# Mutating a minibinder against a DUF433 protein

The starting design is an 84-residue helical minibinder that sits against a bacterial DUF433 domain-containing protein. Its second and fourth helices lie along a helical stretch of the target rich in leucine, methionine and basic residues, while its loops reach toward the target's N-terminal half.

Target sequence: MIEKSYVEKREGGYWVADSRVSLDSIVYAFLEGHTAESIQQSFPVLTLEQVYGSITYYLANGESIDAYLQEQQAAFEALKDKLRRRHPQMAQRMAEIKQQRQAAQA

Starting design: MSSREQARELLREFRARNYDRVADAVDEIVASGSKEAIEAFLRQARRLAPGDYDADPDRPGGPSPDGVRFDELMDFLEAAVELR

Backbone model:
């Protein structure tokens, strides 16, 4: 009889066990409608077992993981806001580059 | 501190999602870096970040959320290079 843990909580987040792939990556792909097989192709370092185990973990812990994902995205948005406030000329230059890239594609 | 050491420190804090410390590391690089030093930092950060964060636009599912965030952070630092 084998009991497996497919997800590890470490380094400020949740991770697919025995890997460097975040649970975030698997959950977002799953919520976009990708199958476990399609997700595994995107992360070939993982086995299909690891992908299904991670999806099962999410389905069993959805409220907690949804809250965690929202907190991580909000924290990153706060980082971006902080950097824009501290370095307004860099923020302006970055916005100009993005606008130039969009104009070149038109 | 060398560009390699700065890159290693930023990545350690980024992987741990210690974003206040990431912001401080960015401030230090921007405050003290020449164009060449920031370029060397960017090369080191990209070299040290590979693995499951790598985007492959031909793969189903696209890049991971952490990869997208890392690329956005690197784009911000590219603006510092271009202002030099």
């Amino acid at each position: 009889m084998i009991e497996k843990s497919y997800v590890e909580k470490r380094e400020g987040g949740y991770w697919v066990a025995d890997s460097r792939v975040s649970l975030d990556s698997i959950v977002y792909a799953f919520l976009e409608g990708h199958t476990a097989e399609s997700i595994q192709q995107s992360f070939p370092v993982l086995t299909l077992e690891q992908v299904y185990g991670s999806i099962t973990y999410y389905l069993a812990n959805g409220e907690s993981i949804d809250a965690y994902l929202q907190e991580q995205q909000a924290a990153f948005e706060a980082l971006k806001d902080k950097l824009r406030r501290r370095h307004p000329q860099m923020a302006q230059r970055m916005a100009e580059i993005k606008q130039q890239r969009q104009a070149a594609q038109a | 501190m060398s560009s390699r050491e700065q890159a290693r420190e930023l990545l350690r804090e980024f992987r741990a999602r210690n974003y206040d410390r990431v912001a401080d590391a960015v401030d230090e690089i921007v405050a003290s870096g020449s164009k060449e030093a920031i370029e060397a930092f960017l090369r080191q950060a990209r070299r040290l970040a590979p693995g499951d964060y790598d985007a492959d636009p031909d793969r189903p599912g696209g890049p991971s959320p952490d990869g997208v965030r890392f690329d956005e952070l690197m784009d911000f630092l590219e603006a510092a290079v271009e202002l030099r």

All structures and binding effects here come from computational prediction, and none is measured. Each design mutates the template, meaning the best binder so far, which is initially the starting design.

## 1. What does R15S + V26R + R59H do?

Binder Arg15 sits near the like-charged target Arg20, while Val26 and Arg59 rest against the target's Leu83 and Ser42. Predicted binding is sharply reduced. Ser15 meets target Trp15 and His59 hydrogen-bonds to Ser42, but Arg26 trades a hydrophobic contact for a position near target Arg86, where repulsion is plausible.

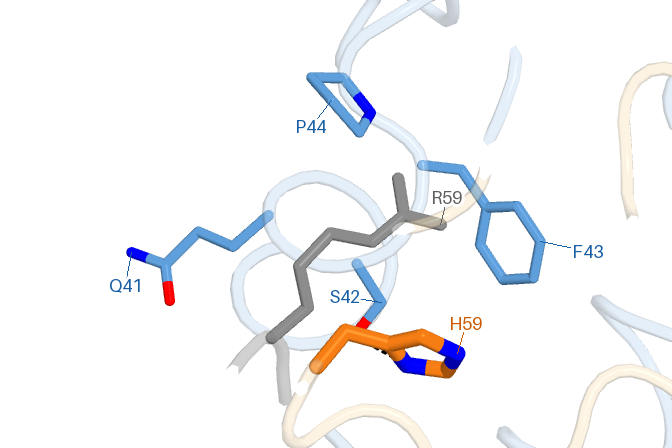
R59H beside target Gln41, Ser42, Phe43 and Pro44, with the old side chain gray, the new one orange and target residues blue. Throughout, dashed lines are the polar contacts of just the one model drawn; the text counts only contacts that most of the models share.

## 2. How does P60T + R69W + F76Q fare?

Binder Pro60 touches target Ser38, and Arg69 hydrogen-bonds to target Gln73. Binder Phe76 nestles among the target's Leu83, His87, Met90, Ala91 and Met94. The design underperforms in silico. Thr60 shifts to target Phe43, Trp69 keeps packing but loses the hydrogen bond, and Gln76 only grazes its surroundings. A polar amide probably suits that greasy patch poorly.

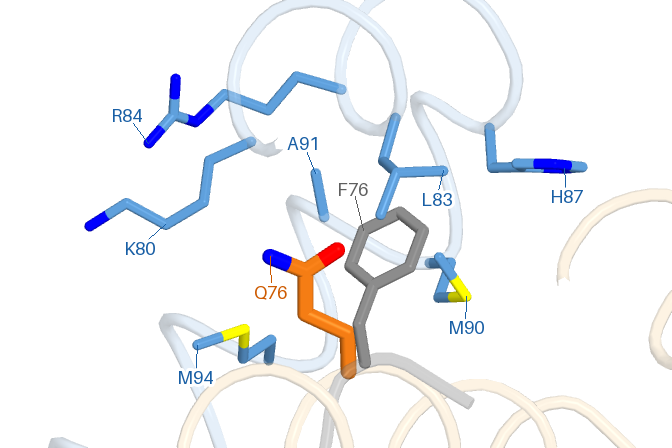
F76Q among target Leu83, His87, Met90, Ala91 and Met94.

## 3. What follows from R17I + E72L?

Binder Arg17 forms a salt bridge with target Asp24 and a hydrogen bond with Tyr68. Binder Glu72 pairs with target Lys80. The result is a predicted loss. Ile17 touches target Gln72 and Leu72 lies against target Phe76 and Lys80, but this packing apparently cannot replace the polar interactions.

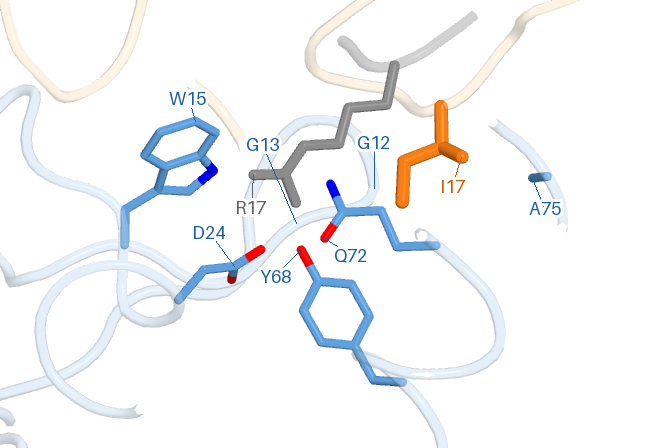
R17I near target Trp15, Asp24, Tyr68 and Gln72.

## 4. What about D66M + A80V?

Binder Asp66 hydrogen-bonds to target Ser22, close to the like-charged Asp24, and binder Ala80 touches target Met90. Predicted binding is reduced. Met66 settles against target Trp15, while Val80 keeps its Met90 contact. The lost hydrogen bond may outweigh any relief from repulsion.

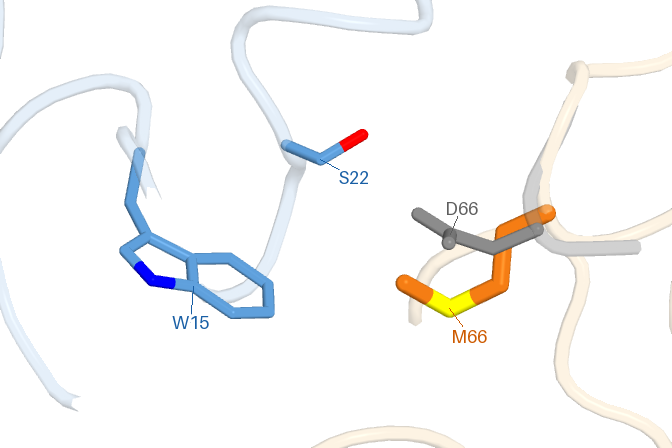
D66M with target Trp15 and Ser22.

## 5. Where does R15K + Y19P + V26E lead?

Binder Arg15 neighbors target Arg20, Tyr19 covers the target's Ala75, Phe76 and Leu79, and Val26 meets target Leu83. The predicted loss is large. No reliable pose emerges, so new contacts cannot be read. Removing an aromatic ring and putting charge against a leucine could both contribute.

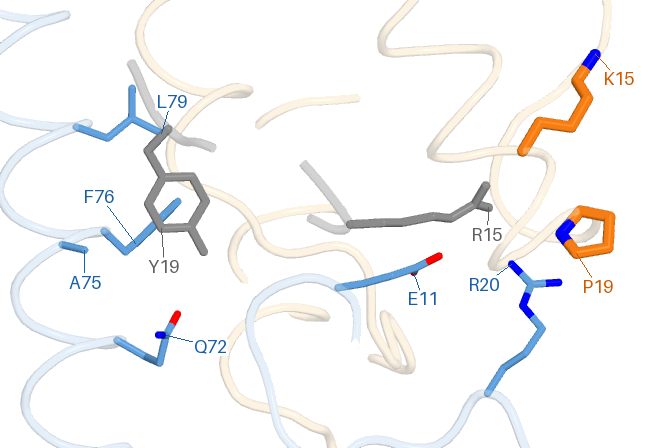
Y19P and R15K laid onto the template's pose, near target Arg20, Ala75, Phe76 and Leu79.

## 6. What happens with D27P + L83Q?

Binder Asp27 makes a salt bridge to target Arg86 and a hydrogen bond to His87. Binder Leu83 lies against the target's Gln89, Met90 and Arg93. This design underperforms badly in silico. Pro27 touches target Leu83 with neither polar interaction, and Gln83 retains only Met90. Proline may also distort the second helix.

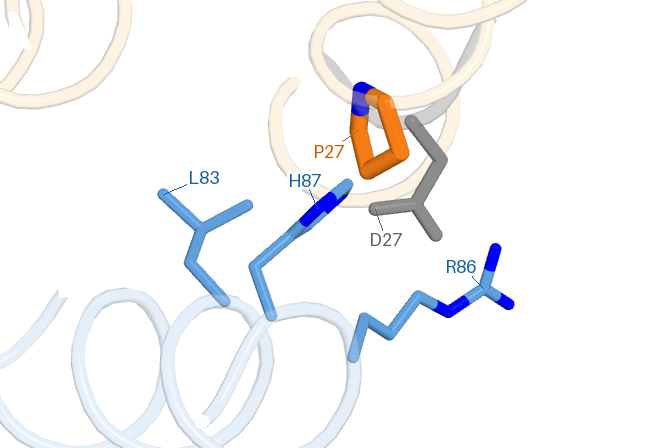
D27P facing target Leu83, Arg86 and His87.

## 7. How does D24M + D27Y + P60S compare?

Binder Asp24 and Asp27 both pair with target Arg86, while Pro60 touches target Ser38. Predicted binding falls. Met24 and Ser60 find no lasting partner, and Tyr27 leans on the target's Leu83 and Arg86. Stripping Arg86 of both acidic partners is a likely cost.

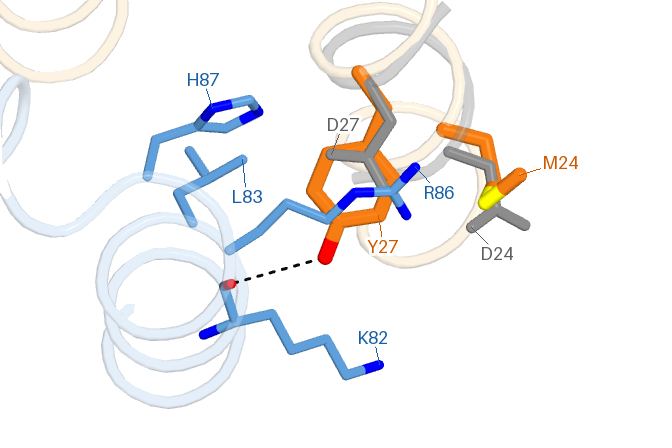
D27Y and D24M near target Lys82, Leu83, Arg86 and His87.

## 8. What comes of D20S + F76L + L77K?

Binder Asp20 pairs with target Lys82, Phe76 fills the patch around target Met90 and Met94, and Leu77 brushes Met90. Predicted binding is greatly reduced, and the complex has no dependable pose. Leucine may underfill the patch, or Lys77 may disturb the hydrophobic packing next door.

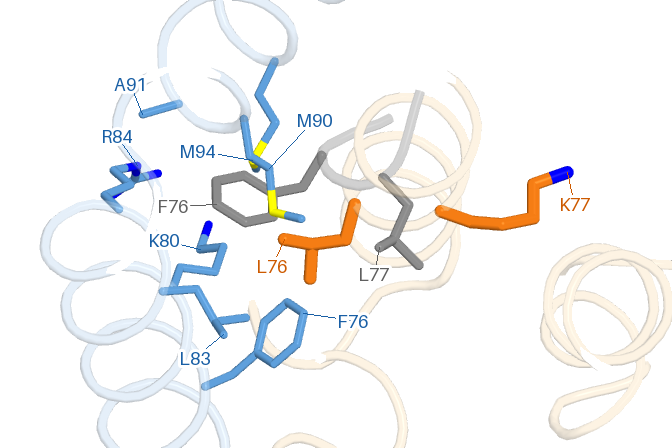
F76L and L77K near target Leu83, Met90, Ala91 and Met94.

## 9. What is the effect of V22A + S64A?

Binder Val22 and Ser64 lightly touch the target's Leu79 and Ser25, respectively. The design underperforms the template in silico. Ala22 loses steady contact, while Ala64 still grazes Ser25. These small contact changes do not explain the result.

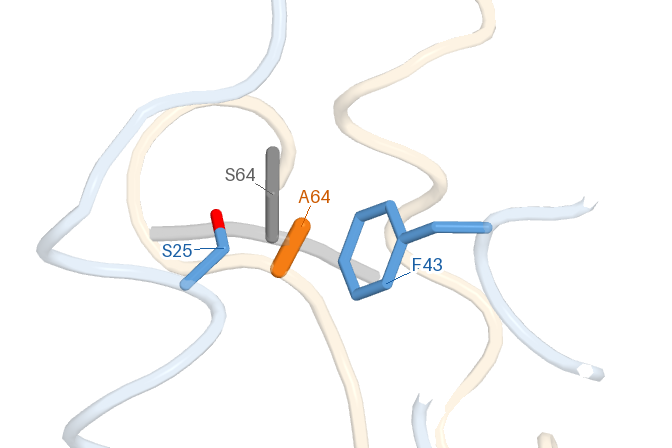
S64A beside target Ser25 and Phe43.

## 10. What does R15W + D24W + A79M bring?

Binder Arg15 lies near target Arg20, Asp24 pairs with target Arg86, and Ala79 faces the target's Met90, Arg93 and Met94. A large predicted loss follows, with no trustworthy pose. The missing salt bridge or the bulky tryptophans could be responsible, and Met79 cannot be judged separately.

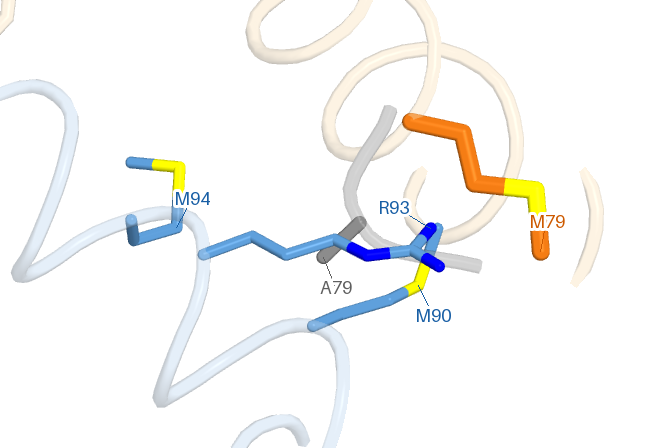
A79M facing target Met90, Arg93 and Met94.

## 11. How does R17E + Y53Q + F76Y turn out?

Binder Arg17 engages the target's Asp24 and Tyr68, Tyr53 has no steady partner, and Phe76 occupies the methionine-lined patch. Predicted binding drops steeply. Glu17 hydrogen-bonds to target Gln72, Gln53 grazes target Arg20, and Tyr76 loses the target's His87 and Met90. Reversing the charge that paired with Asp24 probably hurts, as may adding a hydroxyl to the patch.

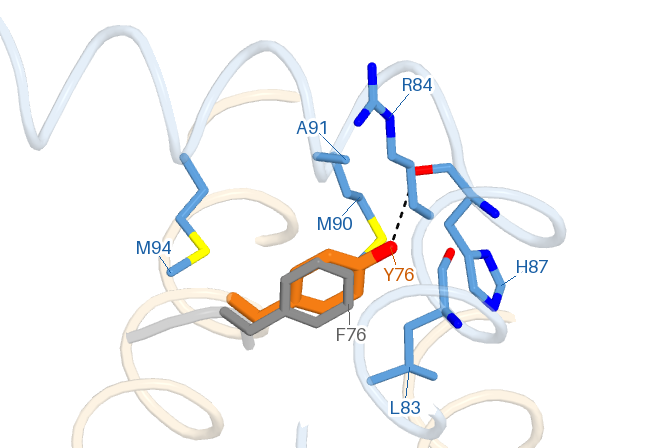
F76Y among target Leu83, His87, Met90, Ala91 and Met94.

## 12. What changes with D27E + R69H?

Binder Asp27 engages the target's Arg86 and His87, while Arg69 hydrogen-bonds to target Gln73 and touches Gln72 and Phe76. The outcome is a predicted loss. Glu27 keeps the salt bridge but not the hydrogen bond, and binder Asp24 loses its own bridge to Arg86. His69 retains only target Phe76. Side-chain length may matter as well as charge.

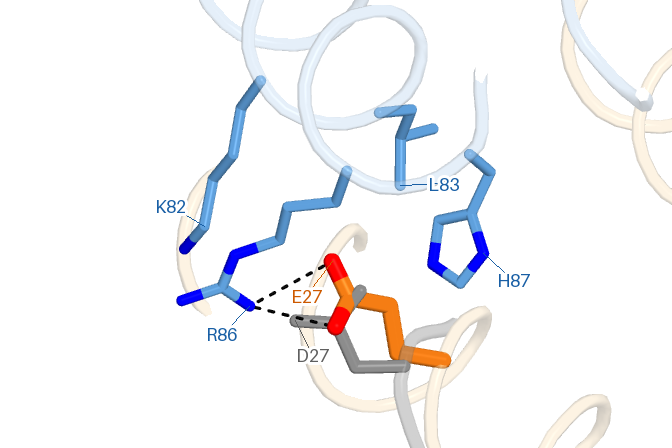
D27E near target Lys82, Leu83, Arg86 and His87.

## 13. What about R59A + R69L + L83T?

Binder Arg59 touches target Ser42, Arg69 bonds to target Gln73, and Leu83 spans the target's Gln89, Met90 and Arg93. The design underperforms by a wide margin in silico. Ala59 touches the target's Gln41 and Ser42, but Leu69 keeps only Phe76 and Thr83 only Gln89. The thinner contact along the fourth helix is a plausible cause.

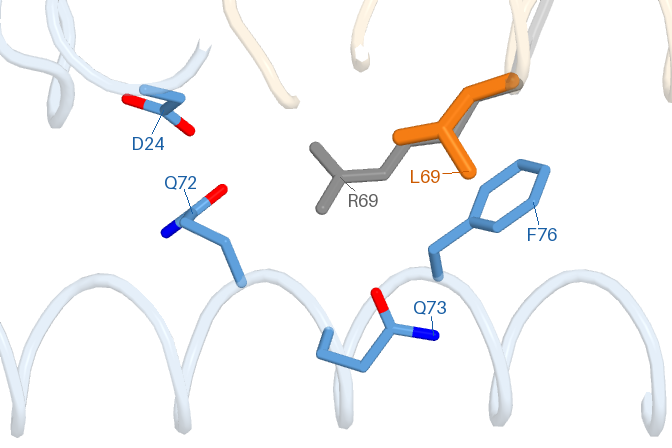
R69L near target Asp24, Gln72, Gln73 and Phe76.

## 14. What does F14L + D20K do?

Binder Phe14 skims target Phe76, and Asp20 forms a salt bridge with target Lys82. Predicted binding is essentially unchanged. Leu14 sits more firmly against Phe76, while Lys20 has no steady partner. The Lys82 bridge seems dispensable, unless the added packing offsets its loss.

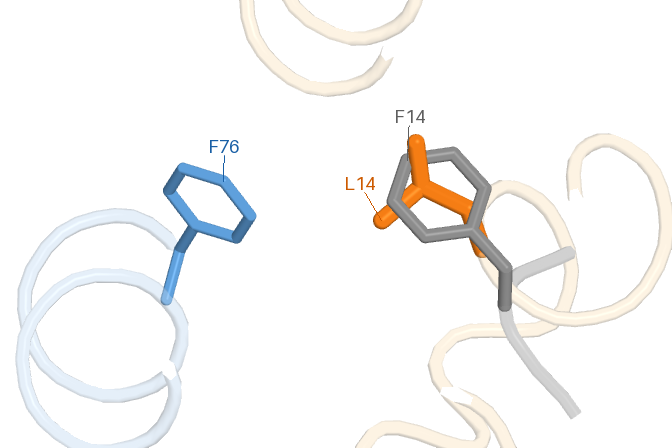
F14L beside target Phe76.

## 15. How does D52F + R59L fare?

Binder Asp52 grazes the target's Val21 and Phe43, and Arg59 rests on target Ser42. The design roughly matches the template in silico, and the template stays. Phe52 makes no lasting contact, while Leu59 preserves the packing on Ser42, suggesting that this contact needs no positive charge.

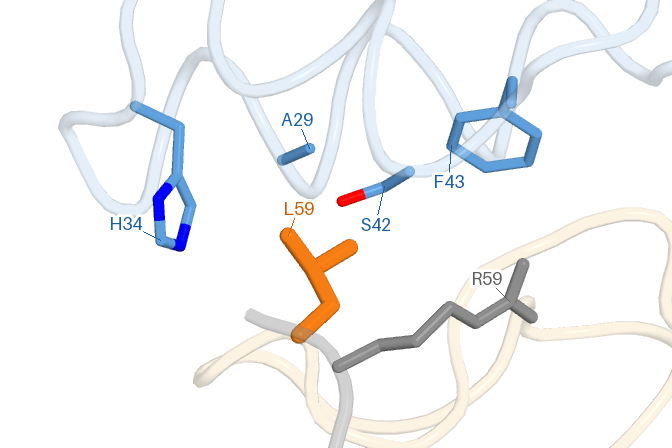
R59L near target Ala29, His34, Ser42 and Phe43, with the old binder laid onto the new pose.

## 16. Where does D27I + R69F + L83V lead?

Binder Asp27 bonds to the target's Arg86 and His87, Arg69 bonds to target Gln73, and Leu83 covers target Gln89, Met90 and Arg93. Predicted binding is strongly reduced. Ile27 touches the target's Lys82, Leu83 and Arg86, Phe69 keeps only Phe76, and Val83 only Arg93. Both salt bridges to Arg86 vanish, and hydrophobic contact seems a poor substitute.

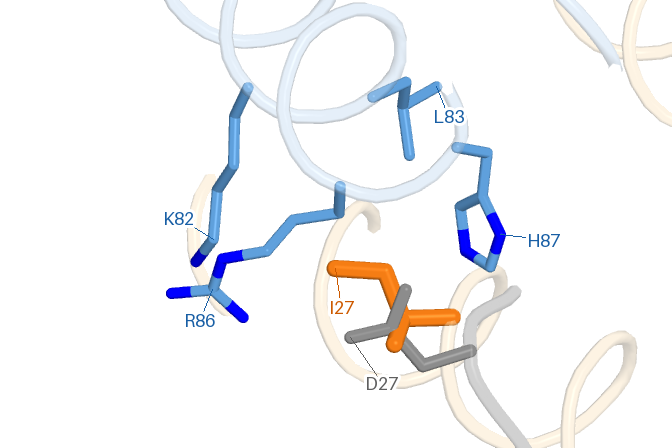
D27I facing target Lys82, Leu83, Arg86 and His87.

## 17. What follows from D54G + A79L?

Binder Asp54, in a loop, has no steady target contact, while Ala79 faces the target's Met90, Arg93 and Met94. Predicted binding is improved, and this design becomes the template. Leu79 lies against both methionines, and Gly54 brushes the target's Ser42 and Phe43. Leucine may fill the hydrophobic surface better, and glycine may let the loop settle, but their contributions cannot be separated.

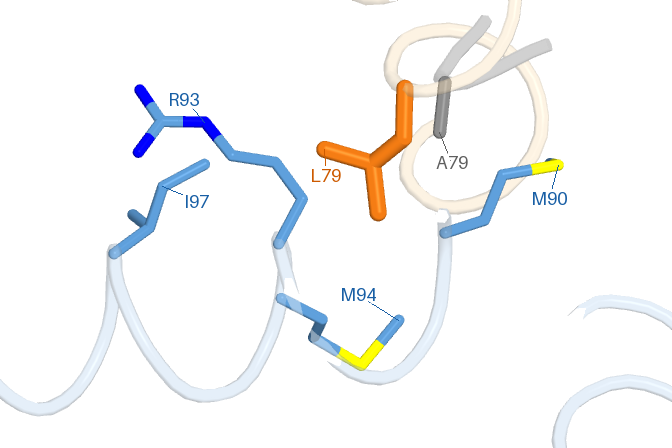
A79L with target Met90, Arg93, Met94 and Ile97.

## 18. What happens with Y53F + P63F + P65V?

Binder Tyr53 now grazes target Phe43, Pro63 has no steady partner, and Pro65 rests on the target's Asp24, Ser25 and Tyr28. The design outperforms the template in silico and replaces it.

Phe63 reaches into a site formed by the target's Ala29, His34, Ser38, Ile39, Ser42 and Phe43. Val65 keeps the old packing and adds a backbone hydrogen bond to Ser25, plausibly because valine has the backbone NH that proline lacks. Phe53 makes only light contacts. The newly filled site and the hydrogen bond are likely contributors, though neither is tested alone.

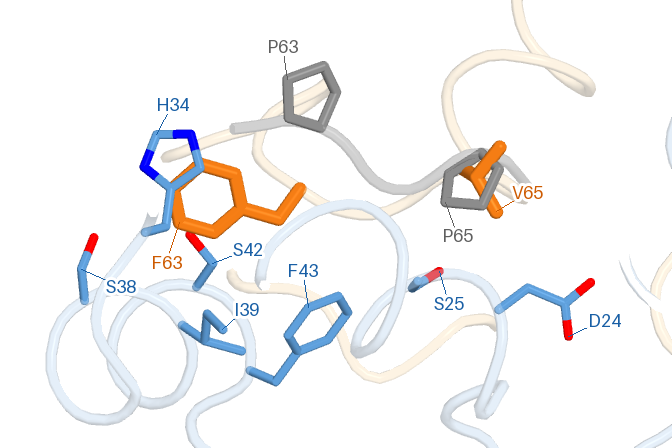
P65V and P63F with target Asp24, Ser25, His34, Ser38, Ile39, Ser42 and Phe43.

## 19. How does R17H + D27E compare?

In this template, binder Arg17 lies against target Trp15, pairs with Asp24 and hydrogen-bonds to Tyr68 and Gln72. Binder Asp27 still engages the target's Arg86 and His87. The predicted loss is large, and no credible pose remains. Histidine probably lacks the reach and charge for arginine's network, and glutamate may again fit poorly at position 27.

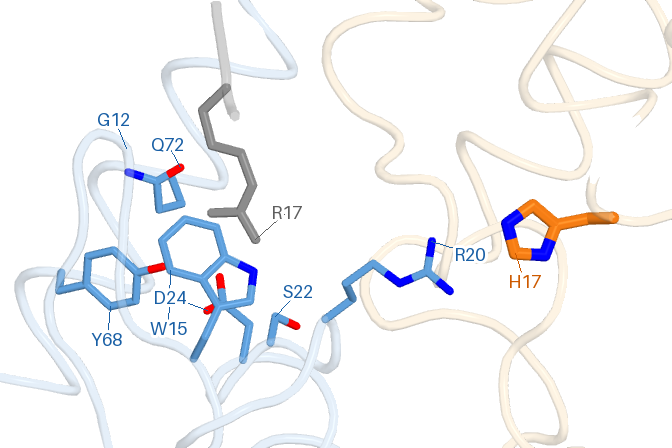
R17H laid onto the template's pose, near target Trp15, Asp24, Tyr68 and Gln72.

## The resulting design and what the target wants

The best is design 18, which carries Y53F + D54G + P63F + P65V + A79L. Its modelled interface is confident, and its predicted binding is far better than that of the starting design.

Final sequence: MSSREQARELLREFRARNYDRVADAVDEIVASGSKEAIEAFLRQARRLAPGDFGADPDRPGGFSVDGVRFDELMDFLELAVELR

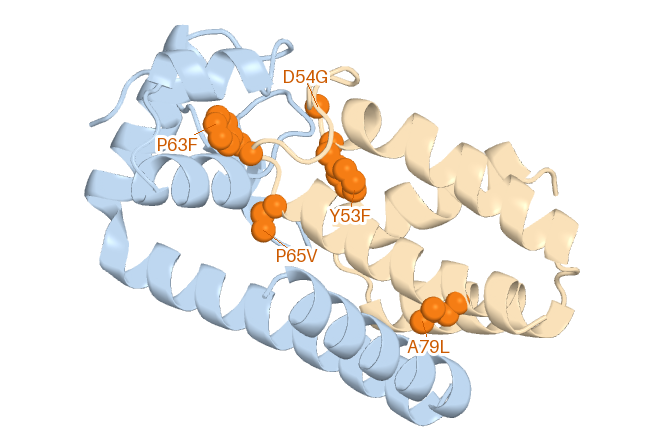
The final complex, with the target pale blue, the binder pale orange and side chains that differ from the start shown as orange spheres.

Because mutations come in groups, the preferences at individual positions are inferences. The predictions favor hydrophobic side chains on the target's surface around Leu83, Met90 and Met94, supplied by binder Val26, Phe76, Leu79 and Leu83. Binder Tyr19 covers the nearby target Phe76 and Leu79. In the other half of the site, they favor an aromatic ring at binder position 63 against target Ile39 and Phe43, and a residue at 65 whose backbone can bond to target Ser25.

They also favor matched polar partners: binder Arg17 for target Asp24 and Tyr68, aspartates at 24 and 27 for target Arg86, Asp66 for target Ser22, Arg69 for target Gln73 and Glu72 for target Lys80. Binder positions 14, 20, 52 and 59 look more tolerant.

The changes to avoid, going by these predictions, are hydrophobic replacements for those polar partners, charge at binder position 26, proline in the second helix, and smaller or more polar side chains at 76 and 83. Even the conservative D27E and F76Y appear only in designs with reduced predicted binding.